# Side-chain substitutions in a minibinder against a transketolase-like protein

The target is a transketolase-like pyrimidine-binding domain-containing protein from the Parcubacteria group.

Target sequence: MAEIIKQQDTRRVFVEALNELAEKDPKIIVIICDVGFNYLDDPKNKFKVINLGVTEMSSMIIAAALALAGFKPYIYSMINFVTFRPYEAVRNAVALHKANVKIIGVKGSEKYKFLGFSHNLLTEDEEIRILKDLPDFKTYIPENPEDVRRIVLESYKSENPAYIRL

Starting binder sequence: GDDDYVDVTFNFNDDDDGVGEGPVRAPKKMKKIFIRIIQLAIDLLRENVKGGDDDDPNVRQIRKLARKLQRALDYLRRA

A model of the two together, with the target as the first chain:
């Protein structure tokens, strides 16, 4: 008998966990760059969302400034767009200034493979290799959707910048 | 010690969304860097929405954040 288990994807679990935090914390702000509309643009979400368009370098700088000003920014995009494209800002504005930015990278799926190298990783841990050497910068790779909730709650308690792969 | 840090407090109580005030501690040597990054972010936010329609909730939220960052910047410059 095939049990139809409602599989939670990592993105849905992330939004649920973040909503729990945002219910009590109005400083949580989600930044998107023309992605994430099915999960992050839901009017029932308790967190504010701003869409800055395809501007990941400037968006990362804005996230760092928001963190330094006392907000709790989460910047959410496809892995390549939120790690490789704005890497200088991740390194300089976020990590080296210890700005409490949570960087959320969505792993490519089968339906995005047709968009080529800009949307897909060359190797399984490609973005992790450039992030793990940043000082006081945590990287989280959930093994399953249930790990996402634990990681969101754990990382939220830290004032350190972090990356969470979804 | 304490001489290496300054307390910075940003008041987000103004109006719409009731963002509370909270103390933020920063090393004194980081004050100039914070000022520069926040000023740059304000400029980037304003450029992002230049010419945008006030009927767009996204544009309104971005302009509000730029104003909140401006208040934080003004506070940092006085401290």
């Amino acid at each position: 008998m095939a049990e139809i288990i409602k599989q939670q994807d990592t993105r849905r679990v992330f939004v649920e966990a973040l909503n729990e935090l945002a219910e009590k914390d109005p400083k949580i702000i989600v930044i998107i760059c023309d992605v994430g509309f099915n999960y992050l643009d839901d009017p029932k979400n308790k967190f504010k969302v701003i869409n800055l368009g395809v501007t990941e370098m400037s968006s990362m700088i804005i996230a760092a400034a928001l963190a330094l000003a006392g907000f709790k920014p989460y910047i959410y995009s496809m892995i390549n767009f939120v790690t490789f494209r704005p890497y200088e800002a991740v390194r300089n504005a976020v990590a080296l200034h210890k700005a409490n930015v949570k960087i959320i990278g969505v792993k490519g799926s089968e339906k995005y493979k047709f968009l080529g190298f800009s949307h897909n990783l060359l190797t399984e841990d490609e973005e992790i290799r450039i992030l793990k050497d940043l000082p006081d910068f945590k990287t989280y790779i959930p093994e399953n959707p249930e790990d996402v909730r634990r990681i969101v709650l754990e990382s939220y308690k830290s004032e350190n910048p972090a990356y969470i792969r979804l | 010690g304490d001489d290496d840090y300054v307390d910075v407090t940003f008041n987000f109580n103004d109006d719409d969304d009731g963002v509370g005030e909270g103390p933020v501690r920063a090393p004194k040597k980081m004050k100039k860097i914070f000022i520069r990054i926040i000023q740059l972010a304000i400029d980037l936010l304003r450029e992002n929405v230049k010419g945008g329609d006030d009927d767009d909730p996204n544009v309104r939220q971005i302009r509000k954040l730029a104003r909140k960052l401006q208040r934080a910047l003004d506070y940092l410059r006085r401290a």

All structures and binding effects described here are predicted by computation, not measured in a laboratory.

## Round 1: L44R

Binder L44, on helix 1, lies against S58, I61 and I62 of a target helix. This round replaces it with arginine.

The variant is predicted to bind far worse than the starting sequence, which remains the working design. It cannot be placed reliably on the target. The likely cause is that arginine brings a charge into a largely nonpolar patch, where it would shed water without gaining an opposite charge as a partner.

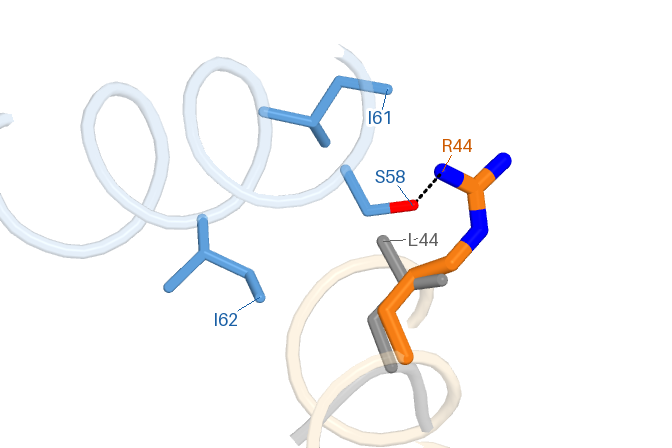
L44R beside target S58, I61 and I62, with the old side chain in gray, the new one in orange and target residues in blue. Here and below, any dashes link polar atoms that lie close in one sampled model; the discussion ignores those that don't recur across predictions.

## Round 2: I62P

The binder's own I62, on helix 2, contacts target I50 and L52. Here it becomes proline.

Predicted affinity is much lower. Proline keeps the contact with target L52 but loses I50. Binder N58 also loses its hydrogen bond to the backbone of target N51, while binder M30 and N48 no longer rest against target H97 and L52, respectively. Proline lacks the backbone NH that helices rely on, so it probably distorts helix 2.

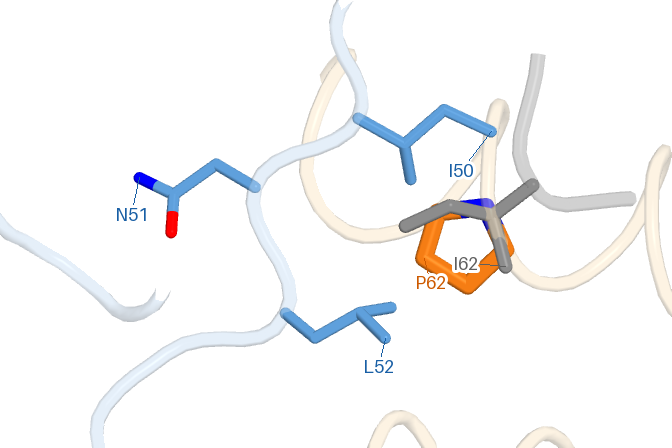
Binder substitution I62P near target I50, N51 and L52.

## Round 3: D43K and I62L

Binder D43, on helix 1, has no consistent target contact and becomes lysine. Binder I62, which meets target I50 and L52, becomes leucine.

The modelled interaction gets far weaker, and no dependable binding arrangement emerges. Leucine's different branching may fit poorly, or the charge reversal may disturb the binder. The round cannot separate these effects, and neither substitution is kept.

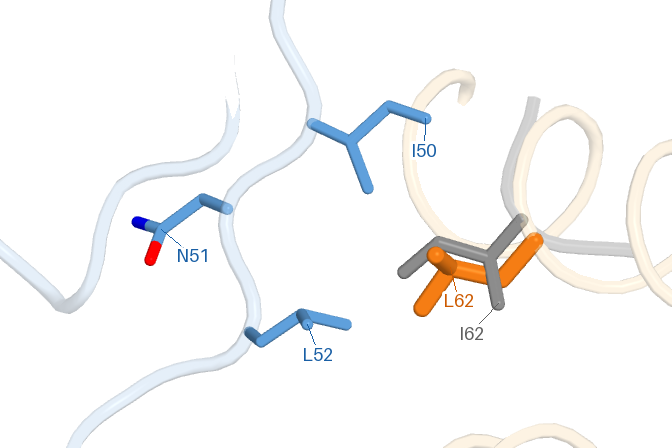
Binder substitution I62L with target I50, N51 and L52.

## Round 4: I38L

On binder helix 1, I38 sits against target A65. Leucine takes its place.

Predicted affinity is about the same, so the working design keeps isoleucine. Leucine only grazes target A65 and A69, and binder M30 loses contact with target H97. This position seems to accept either shape of hydrophobic side chain.

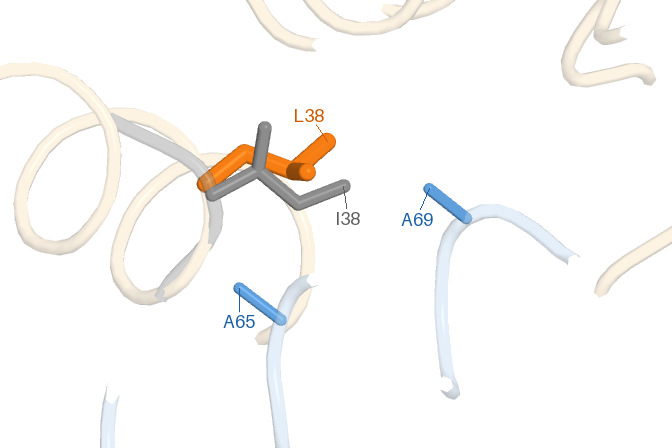
I38L next to target A65 and A69.

## Round 5: V24I

Binder V24, on strand 2, lightly brushes target L68 and G70. Substituting isoleucine adds one carbon.

This design is predicted to bind worse, and valine stays. Isoleucine makes firmer contact with target G70, so the contacts alone do not explain the decline.

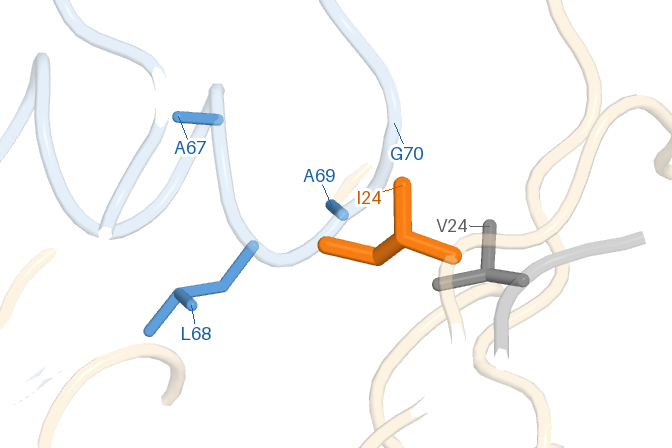
V24I alongside target A67, L68, A69 and G70.

## Round 6: N48Q

Binder N48, on helix 1, rests against target loop residue L52 and hydrogen-bonds to its backbone. Its replacement, glutamine, carries the same amide on a longer arm.

Predicted affinity falls sharply, and the substitution is dropped. The variant's position on the target is too uncertain to assign contacts. Hydrogen bonds are sensitive to distance and angle, so the extra carbon plausibly moves the amide out of register with the target backbone.

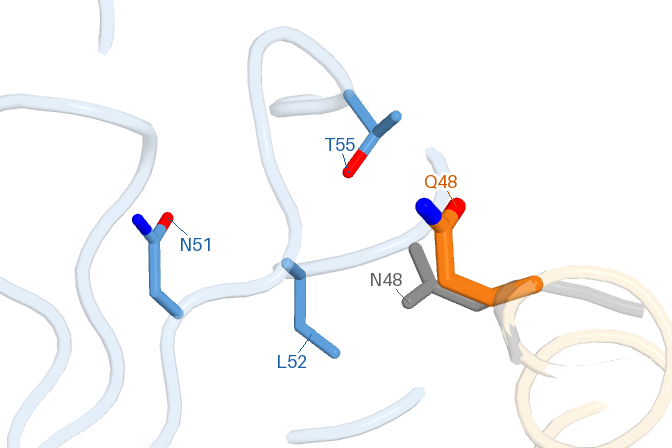
N48Q, overlaid on the working design's pose, with target N51, L52 and T55.

## Round 7: F34W

Binder F34, on helix 1, leans against target L68. This round substitutes tryptophan.

The modelled interaction gets stronger, and F34W enters the working design. Tryptophan still contacts target L68, although binder M30 and I38 lose their contacts with target H97 and A65, respectively. The broader ring may cover the leucine more fully, but no new contact partner accounts for the gain.

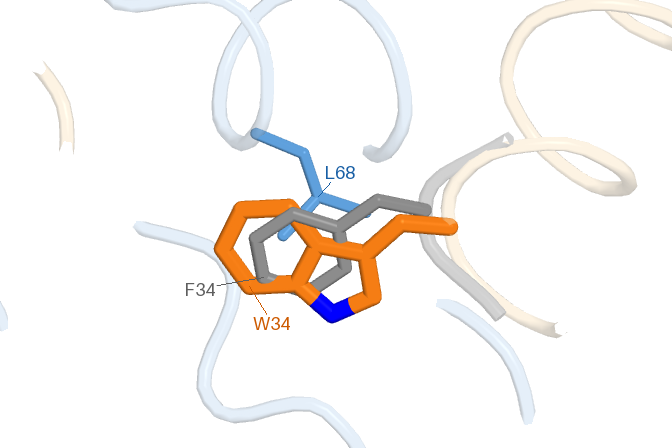
F34W beside target L68.

## Round 8: L40I

Binder L40, on helix 1, contacts target I61 and is changed to isoleucine.

The variant is predicted to bind about as well as the working design, which retains leucine. Isoleucine only skims target I61, while binder I38 regains contact with target A65. These small shifts may offset each other.

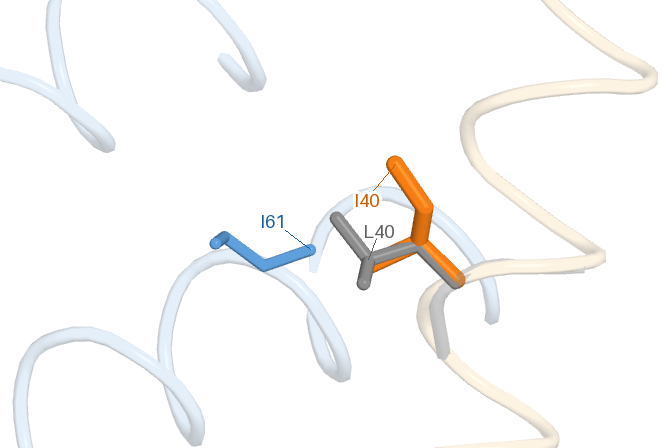
L40I next to target I61.

## Round 9: Q61N

Binder Q61, on helix 2, makes glancing contact with target K48, V49 and I50. It is shortened to asparagine.

The modelled interaction is essentially unchanged, and glutamine stays. Asparagine still brushes target V49 and I50, and binder I38 again meets target A65. Amide length probably matters less here than at binder position 48, because this side chain makes no hydrogen bond to the target.

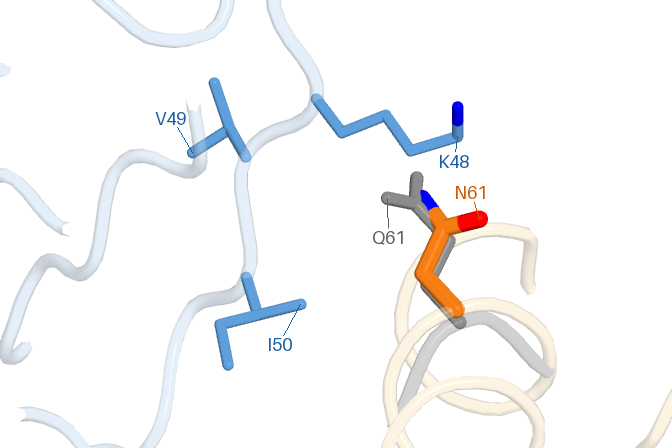
Q61N near target K48, V49 and I50.

## Round 10: F12N and N48S

In the working design, binder loop residue F12 lies against target K27, G70 and F71, and binder N48 hydrogen-bonds to the backbone of target L52. They become asparagine and serine, respectively.

The resulting design is predicted to bind far worse and is set aside. No trustworthy placement is found. F12N removes an aromatic surface, and serine may be too short to reach the target backbone. Either or both could be responsible.

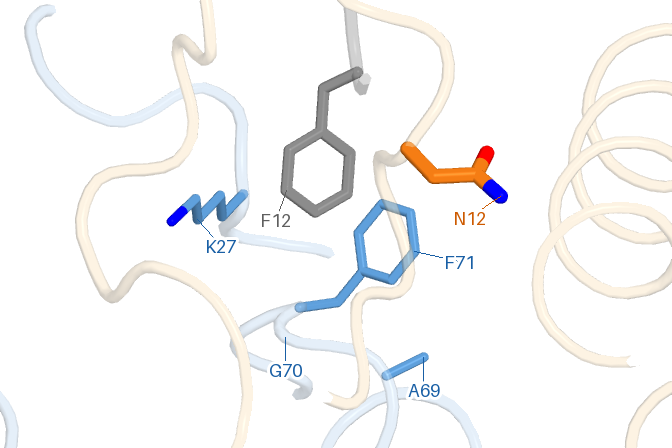
F12N, overlaid on the working design's pose, with target K27, A69, G70 and F71.

## Round 11: L69W

Binder L69, on helix 2, meets target helix residue L66. The substitution is to tryptophan.

The modelled interaction weakens greatly, so leucine is retained. The complex no longer has a well-defined arrangement. The bulky ring probably lacks room between the helices here, even though it is accommodated at binder position 34.

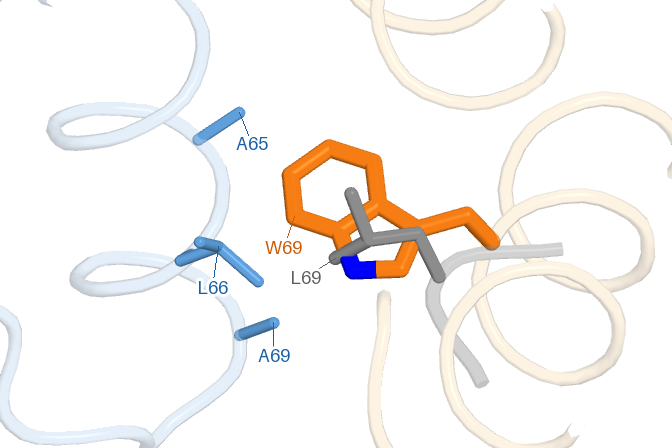
Binder substitution L69W with target A65, L66 and A69.

## Round 12: I33K and L65I

Binder I33, on helix 1, touches target H97 and becomes lysine. Binder L65, on helix 2, nestles among target I29, I50 and F71 and becomes isoleucine.

Predicted affinity is far lower, and neither substitution is carried forward. The new contacts cannot be read with confidence. Isoleucine branches closer to the backbone and may fit the hydrophobic cluster badly, while lysine may be unwelcome beside the histidine. Their separate contributions are unknown.

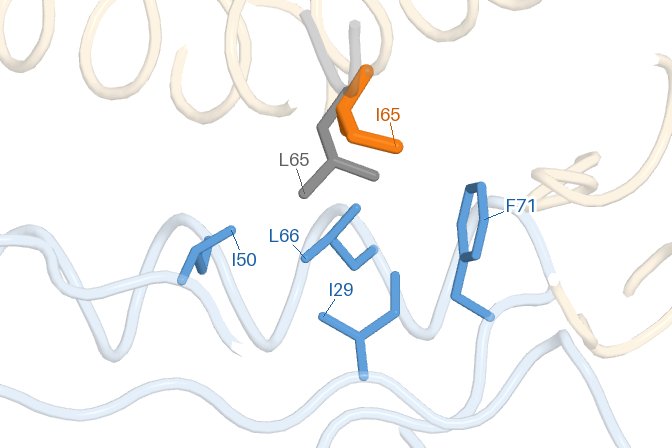
L65I, overlaid on the working design's pose, with target I29, I50, L66 and F71.

## Round 13: V24I

With F34W now present, binder V24 on strand 2 lightly touches target L68, A69 and G70. It is again replaced by isoleucine.

The design is predicted to bind better, and V24I joins the working design. Isoleucine settles against target A69. The backbone of binder G22 gains hydrogen bonds to target K27 and to the backbone of target A69, and binder W34 gains one to target H97. Binder F12 loses contact with target F71.

The same substitution lowers predicted affinity in round 5, and the two backgrounds differ only by F34W. Tryptophan may seat the binder a little differently, letting the larger side chain and its strand meet the target more favorably.

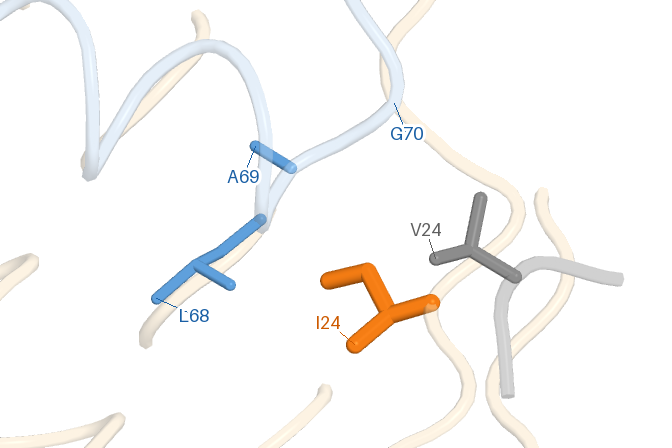
V24I beside target L68, A69 and G70.

## Round 14: L45Y

Binder L45, on helix 1, rests against target I62. This round substitutes tyrosine.

Predicted binding is much worse, and the working design keeps leucine. The variant has no reliable position on the target. Tyrosine's long, rigid ring probably crowds this hydrophobic site, and its hydroxyl may be buried without a partner.

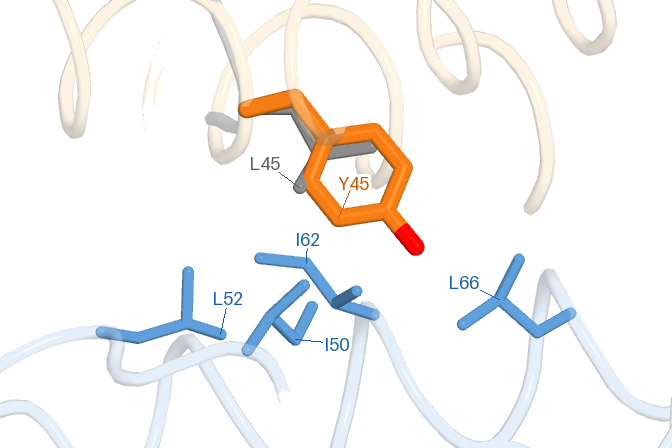
L45Y, overlaid on the working design's pose, with target I50, L52, I62 and L66.

## Round 15: G22V and I33S

Binder G22, on strand 2, hydrogen-bonds through its backbone to target K27 and A69, and binder I33, on helix 1, contacts target H97. They become valine and serine, respectively.

Predicted affinity is higher, and both substitutions are kept. Valine lies against target G70 in place of glycine's hydrogen bonds, while serine hydrogen-bonds to target H97. Binder F10, F12 and M30 gain contacts with target A69, F71 and H97, respectively. Binder W34 loses its hydrogen bond and packing with target H97, and binder I37 loses target L68.

Valine favors strands and may steady this one, while serine offers the histidine a small polar partner. Neither is tested alone, so the credit belongs to the pair.

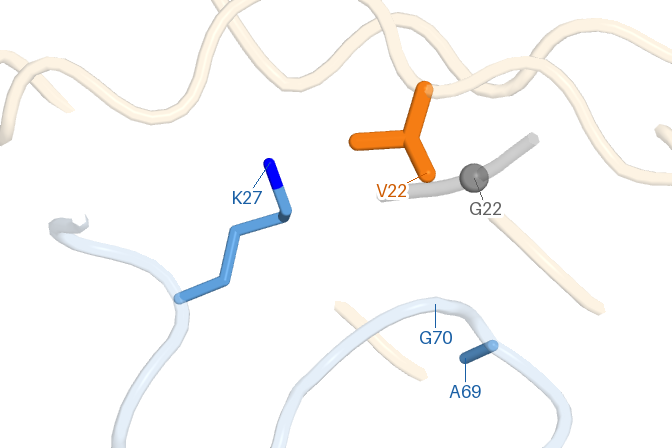
G22V near target K27, A69 and G70.

## The best design overall

The highest-ranked design carries G22V, V24I, I33S and F34W. It is predicted to bind far better than the starting design, and its interface is modelled with confidence.

Final binder sequence: GDDDYVDVTFNFNDDDDGVGEVPIRAPKKMKKSWIRIIQLAIDLLRENVKGGDDDDPNVRQIRKLARKLQRALDYLRRA

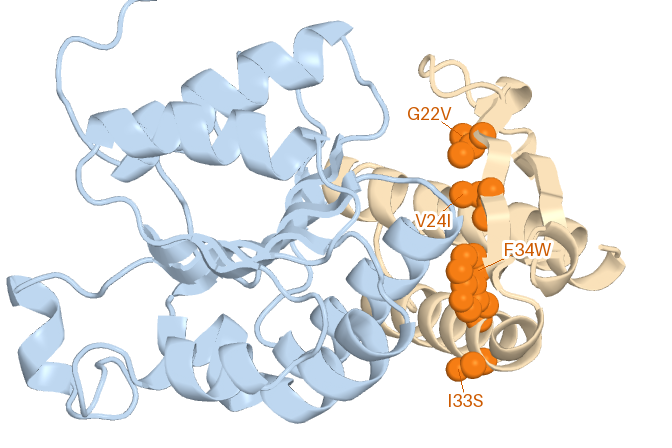
The whole final complex, with the target in pale blue, the binder in pale orange and side chains that differ from the start as orange spheres.

## What this target wants from a binder

The predictions favor a closely fitted aliphatic core. Binder L44 and L45 cover the target helix around I62, while binder I62, L65 and L69 meet target I29, I50, L52 and L66. Binder positions 38, 40 and 61 tolerate the conservative substitutions tried.

Around that core, the predictions favor asparagine at binder position 48 for its hydrogen bond to the target backbone, and binder N58 makes a similar bond. Tryptophan is preferred to phenylalanine at binder position 34, against target L68. Isoleucine at binder position 24 helps only in the background containing that tryptophan. Binder V22 and S33 are favored together, facing target G70 and H97.

On the binder, the predictions argue against arginine at 44, large aromatics at 45 and 69, a longer amide at 48 and proline at 62. The pairs D43K with I62L, F12N with N48S, and I33K with L65I are also disfavored, though no member can be blamed alone.